Q: Which surface of methenyltetrahydrofolate cyclohydrolase, from Clostridiaceae, does this 94-residue minibinder cover?

The target: MKNMEIGSFIKELSSNSPAPGGGAASALSGALAVALTSMVYNLTVGKKVYNELDEDKKNKLLINLEECNNLNEKMLLVMNRDKEVFLELMNSYKLSKETDEDKKIRKEVIEKCTKEAMNVPLQLAKVSMKFYENIKFAAKYGNKNLISDAAVACIMLGACIESSIINTEVNLAFIEDKELKGDIRKVLDDLKFMNNKFKTEILEYTNSTINKE

The starting design: GLGLDIDEDIVEIRKEILEAFEEGDPSVSIVFPESSNSLYFLNLYYDPEEEDFRVELVKIEYNGDEESYSRNVEEEYEGISREEALEKVEEILR

The predicted pose of the binder on its target:
Amino acid sequence: MKNMEIGSFIKELSSNSPAPGGGAASALSGALAVALTSMVYNLTVGKKVYNELDEDKKNKLLINLEECNNLNEKMLLVMNRDKEVFLELMNSYKLSKETDEDKKIRKEVIEKCTKEAMNVPLQLAKVSMKFYENIKFAAKYGNKNLISDAAVACIMLGACIESSIINTEVNLAFIEDKELKGDIRKVLDDLKFMNNKFKTEILEYTNSTINKE
Amino acid sequence: GLGLDIDEDIVEIRKEILEAFEEGDPSVSIVFPESSNSLYFLNLYYDPEEEDFRVELVKIEYNGDEESYSRNVEEEYEGISREEALEKVEEILR
């Protein structure tokens, strides 16, 4: 999917094709958030605002910029993994039910595929959550002409996380292991809380900066 | 290599990498400061479609005198196995 034209991706997403789907869209929203953040840094390095930063902030900015590059690559890999686990899950329901042994094998494969289909969006939400700190740094120390791009990055990261939580919950509904289900529910509640906190904090900062209050 | 001579540091980095991939994280990135204006990144990526790994060593530099930024991929290994990727990581770290 990383080499696909945007128009082709949207066309496939809009079609009756089983993939790409909502999980790929979530990862794309995350990738856009990261790309916008990277753009803020690329239009900051070598400018007056960058040269006036102390050495700790200059180093952190360079670290954060490379983290954007790495996370962009990760988002593209997640898009491919989401497609793979979705198709594997769909195929698992097509396994034979003719014998008792077939039914047993089928149940085990469906359970495995369901956990994998759940883990992809869960991991995407967890990894994406860590990126709010990067966006906050970009908004605070980056080129202020691009403050709106930092705000849009925050919104798109929130969309990635919130949709990934939903995609995790969809698969969690089919998990029978009560202990695992309870553990994952607790993680999701924490992710929801932290997402609202970080997103609101950053958007309040960017709004205040835009309006100069 | 990056000149890590202490086996304990290499072992801990290897453990961090393995833990991330076991949790389903498709990539790991580790930063190594060289100076106030120079950093190395060791980046590992797992491609689920090809079922193989990519390892890269990236040098990032900012030259204050020239007001210039550069990003150089100094080493890159594509389409390699998990064991090969970990061997390359250890070779790079030493």

A: A mostly helical face. The binder's strands lie across the target's nonpolar L62 and I63, its polar E66, N70, E73 and K74, and the neighbouring L77. Every structure and binding verdict here comes from computation, not experiment.

Q: In the first trial, is there any binding benefit from V to K at position 31?

A: None; it's a predicted liability. The binder's V31 only grazes the target's I63. The lysine variant cannot be placed reliably, so its contacts offer no explanation. Valine stays.

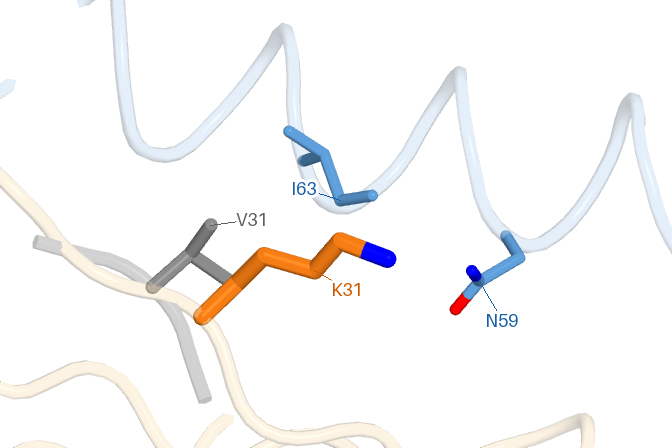
V to K at position 31 near the target's N59 and I63, with the old side chain gray, the new one orange and target residues blue. These views use one predicted model apiece and draw its polar contacts as dashes; only those that persist from model to model count as bonds in the text.

Q: Does L to V at position 39 make this a weaker binder?

A: Not weaker; far stronger, in fact, by prediction. Leucine rests against the target's L62 and I63, valine against I63 alone. Elsewhere, binder F41 gains target E67, while binder Y69 loses target V45. A shorter, beta-branched side chain suits a strand and may let the sheet settle better against the helix. This becomes the best design so far.

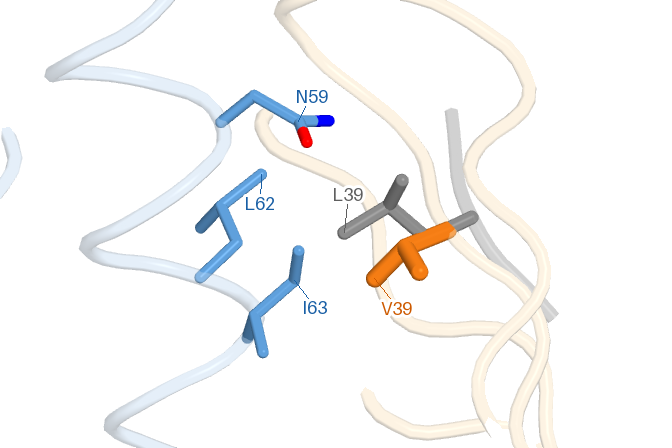
L to V at position 39, with the target's N59, L62 and I63.

Q: With V39 in place, is V to K at position 31 affinity-enhancing, affinity-reducing or neutral?

A: Affinity-reducing, as modelled. Both side chains lie against the target's I63. Lysine adds a salt bridge to target E67 but also approaches the positive K60 there. Repulsion and the cost of partly burying a charge may outweigh the bridge, and the edit is dropped.

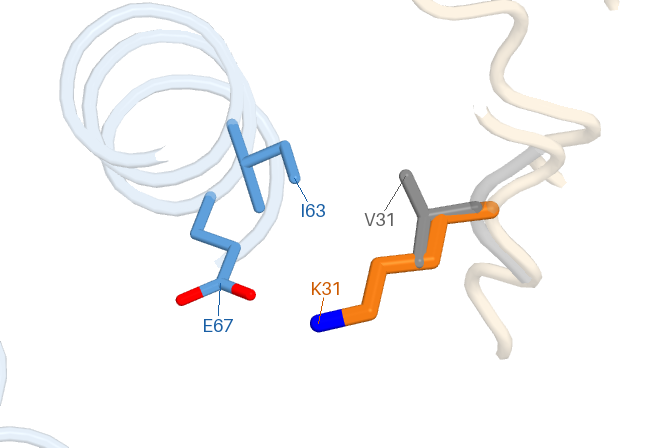
V to K at position 31, with the target's I63 and E67.

Q: Is binding gained or reduced with Y to R at position 45?

A: Reduced, the prediction says. Tyrosine hydrogen-bonds to the target's N70 and lies over E73 and L77. Arginine keeps the N70 bond and forms a salt bridge with E73, but gives up L77. The ring's nonpolar coverage seems worth more than the charge pair, so Y45 remains.

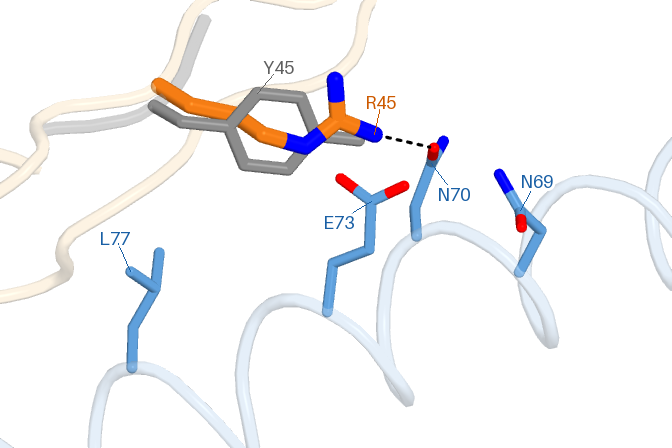
Y to R at position 45, with the target's N69, N70, E73 and L77.

Q: Any binding benefit from P to F at position 26?

A: No predicted benefit, no harm. This loop proline touches the target's K74, L77 and V78. Phenylalanine trades K74 for R81, while binder S27 adds a hydrogen bond to target K74. The exchange appears even, and proline is retained.

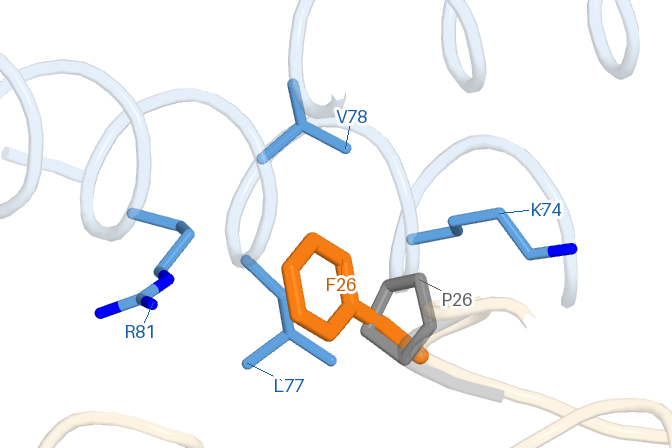
P to F at position 26, with the target's K74, L77, V78 and R81.

Q: Does P to R at position 48 weaken binding?

A: Yes, a weaker binder is predicted. From its loop, proline leans on the target's N80 and R81. Arginine bridges to target E84, but loses N80 and sets its positive charge beside R81. Binder P26 also slips off target V78. These costs plausibly exceed the gain, and the edit is discarded.

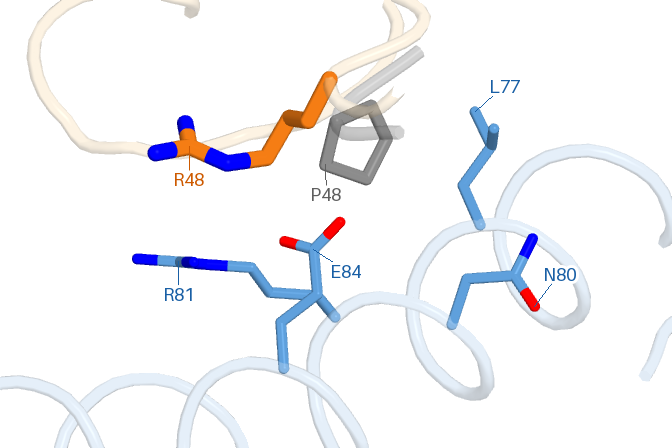
P to R at position 48, with the target's L77, N80, R81 and E84.

Q: How would you classify S to G at position 27?

A: Affinity-enhancing, by computation. Either residue hydrogen-bonds through its backbone to the target's K74, and binder P26 loses target V78, so the contacts don't explain the gain. Perhaps removing the side chain eases a tight fit on the first strand. G27 joins V39 in the best design so far.

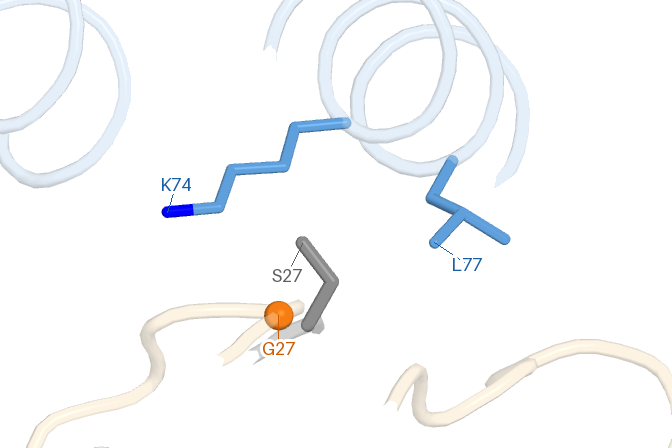
S to G at position 27, with the target's K74 and L77.

Q: Is binding gained or reduced with S to L at position 35?

A: Sharply reduced, in the prediction. Serine's backbone hydrogen-bonds to the target's N59, which leucine merely brushes. Next door, binder S36 loses its hydrogen bond to target E55. The bulky nonpolar side chain probably unsettles this polar stretch where the strand meets a loop. Serine stays.

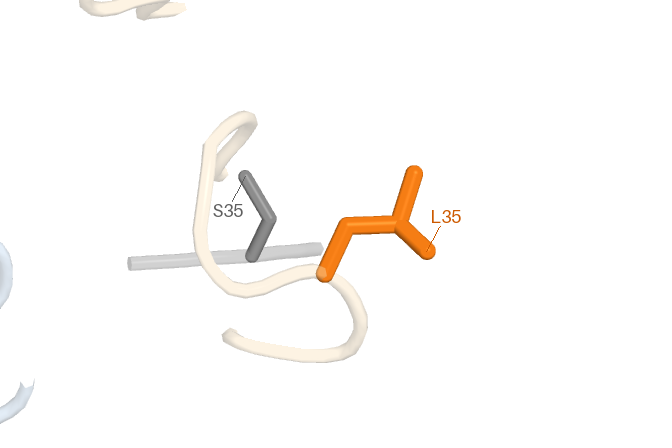
S to L at position 35, with no target residue near enough to be drawn.

Q: Any binding benefit from Y to V at position 69?

A: Yes, a predicted benefit. On the fourth strand, tyrosine meets the target's V45 and L65. Valine keeps both and adds L62, which binder V39 now touches too. A compact side chain seems to nest better in this nonpolar patch. V69 is carried forward.

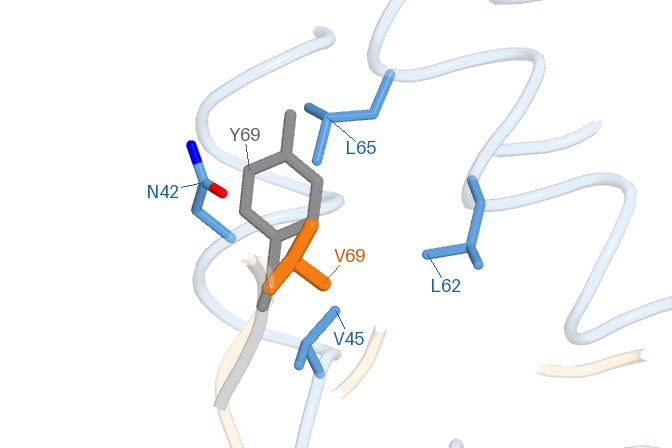
Y to V at position 69, with the target's N42, V45, L62 and L65.

Q: Would S to L at position 29 make the binder weaker?

A: Not weaker, just equivalent as modelled. Serine's hydrogen bond to the target's N70 gives way to leucine packing against E66, E67 and N70. Binder I60 gains target L65, while binder S38 and F41 lose target N59 and E67, respectively. Gains and losses apparently cancel, and S29 is kept.

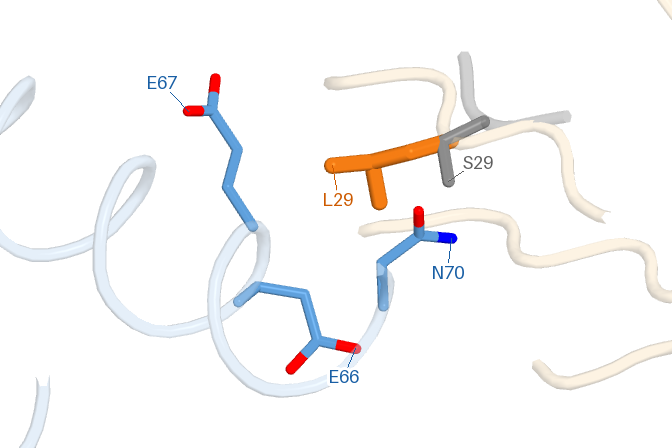
S to L at position 29, with the target's E66, E67 and N70.

Q: Is V to M at position 39 affinity-enhancing, affinity-reducing or neutral?

A: Predicted to be affinity-reducing. Methionine keeps valine's contacts with the target's L62 and I63 and reaches N59, while binder E67 and R71 pick up target G46 and N69. But binder E23, S35 and S36 lose their hydrogen bonds to target Q123, N59 and E55, respectively. Like leucine, methionine may be too long for the sheet to seat well. V39 remains.

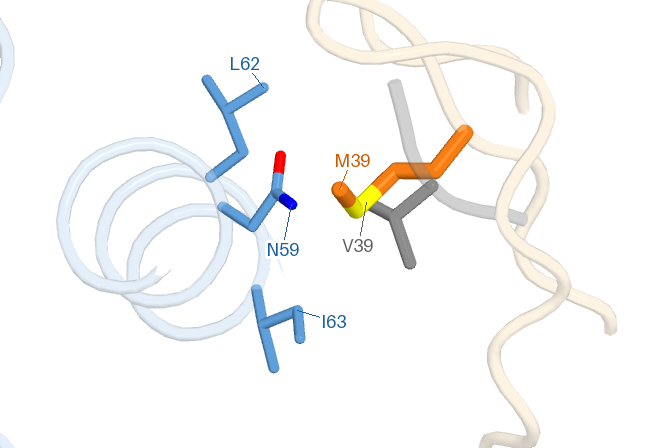
V to M at position 39, with the target's N59, L62 and I63.

Q: Is binding gained or reduced with I to V at position 60?

A: Neither; predicted binding is about unchanged. Both residues sit against the target's L62 and E66, so isoleucine's extra carbon looks dispensable. New packing of binder E67 on target G46, and binder R71 on target E66, brings no clear advantage. I60 stays.

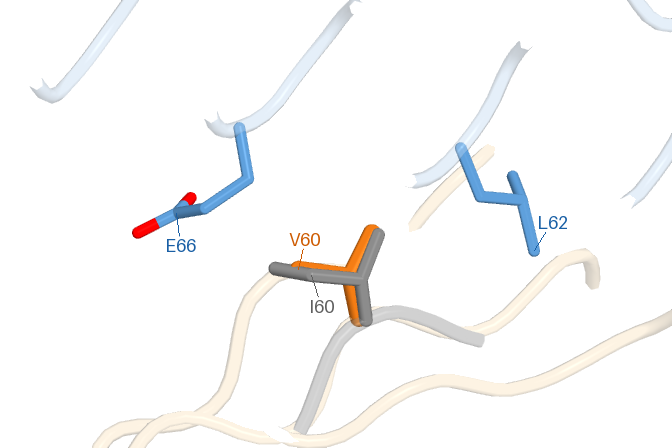
I to V at position 60, with the target's L62 and E66.

Q: Does P to L at position 26 bring any binding benefit?

A: Neither benefit nor harm is expected. Proline now touches the target's K74 and L77, whereas leucine touches L77 and V78. As with phenylalanine, the nonpolar contact shifts while L77 stays covered. The edit is not adopted.

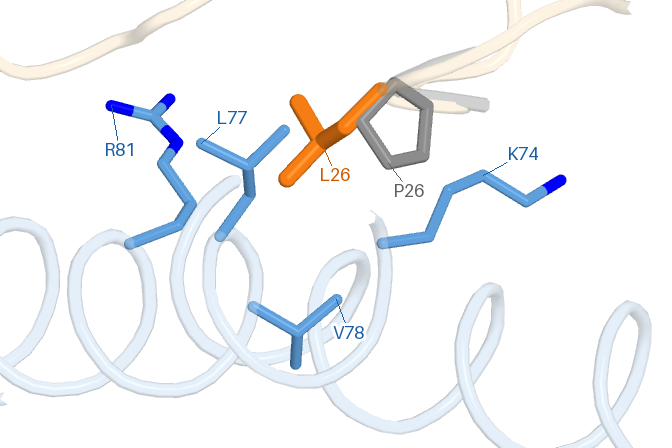
P to L at position 26, with the target's K74, L77, V78 and R81.

Q: Is the binder weaker with E to G at position 67?

A: No, it's computed to be about equivalent. Glutamate and glycine alike only skim the target's V45 and G46, so there is probably little to lose. The binder keeps its glutamate.

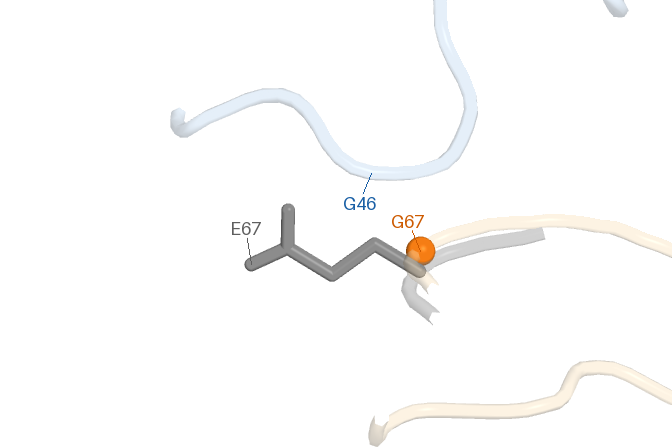
E to G at position 67, with the target's G46.

Q: How does S to A at position 38 classify?

A: Neutral for predicted affinity. Serine's backbone hydrogen bond to the target's N59 disappears, leaving alanine in faint contact with N59 and L62. That bond seems not to be essential, though S38 is retained.

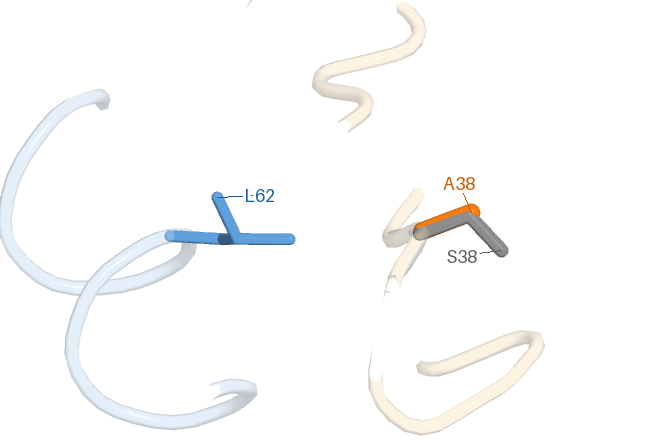
S to A at position 38, with the target's L62.

Q: Is binding gained or reduced with G to Q at position 27?

A: Reduced, as computed. Glutamine preserves the backbone bond to the target's K74, presses against K74 and N70, and hydrogen-bonds to N70. Binder Y45 gains a hydrogen bond to target E73, but both it and binder D47 come away from target L77. The added bulk may pry that region apart, so glycine stays.

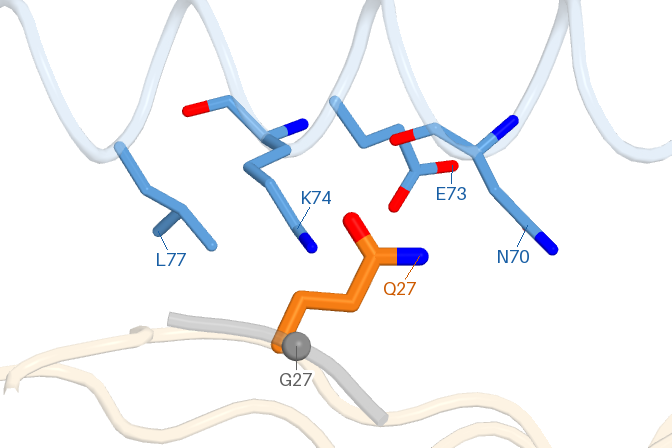
G to Q at position 27, with the target's N70, E73, K74 and L77.

Q: Which design is best overall?

A: The one combining L to V at position 39, S to G at position 27 and Y to V at position 69. It is predicted to bind far better than the start, with a confidently modelled interface.

Its sequence: GLGLDIDEDIVEIRKEILEAFEEGDPGVSIVFPESSNSVYFLNLYYDPEEEDFRVELVKIEYNGDEESVSRNVEEEYEGISREEALEKVEEILR

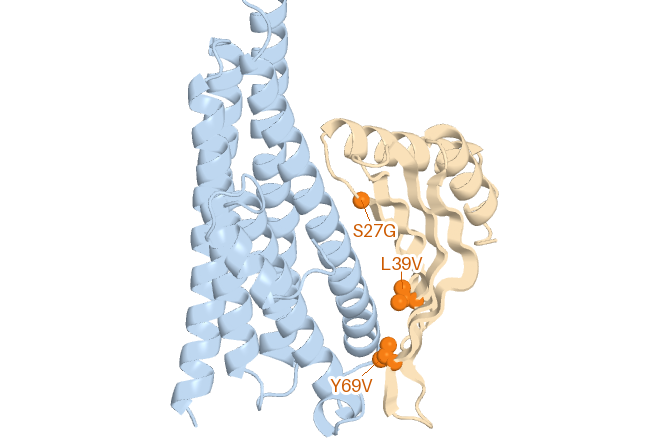
The whole final complex, target pale blue and binder pale orange, with side chains that differ from the start as orange spheres.

Q: What does this target want from a binder?

A: The predictions favor compact nonpolar side chains over the target's V45, L62, I63 and L65, with valine at binder positions 31, 39 and 69. They favor glycine at 27 beside target K74, serine at 35 beside target N59, and tyrosine at 45 to bond with target N70 while covering L77. Binder D25, R54 and R71 form salt bridges with target K74, E73 and E66, respectively, though no trial tests them. Binder positions 26, 29, 38, 60 and 67 tolerate the edits tried without improving.

The predictions disfavor longer side chains at binder positions 27, 35 and 39, and positive charges at 31, 45 and 48, where a new salt bridge comes with a nearby like charge or lost nonpolar packing.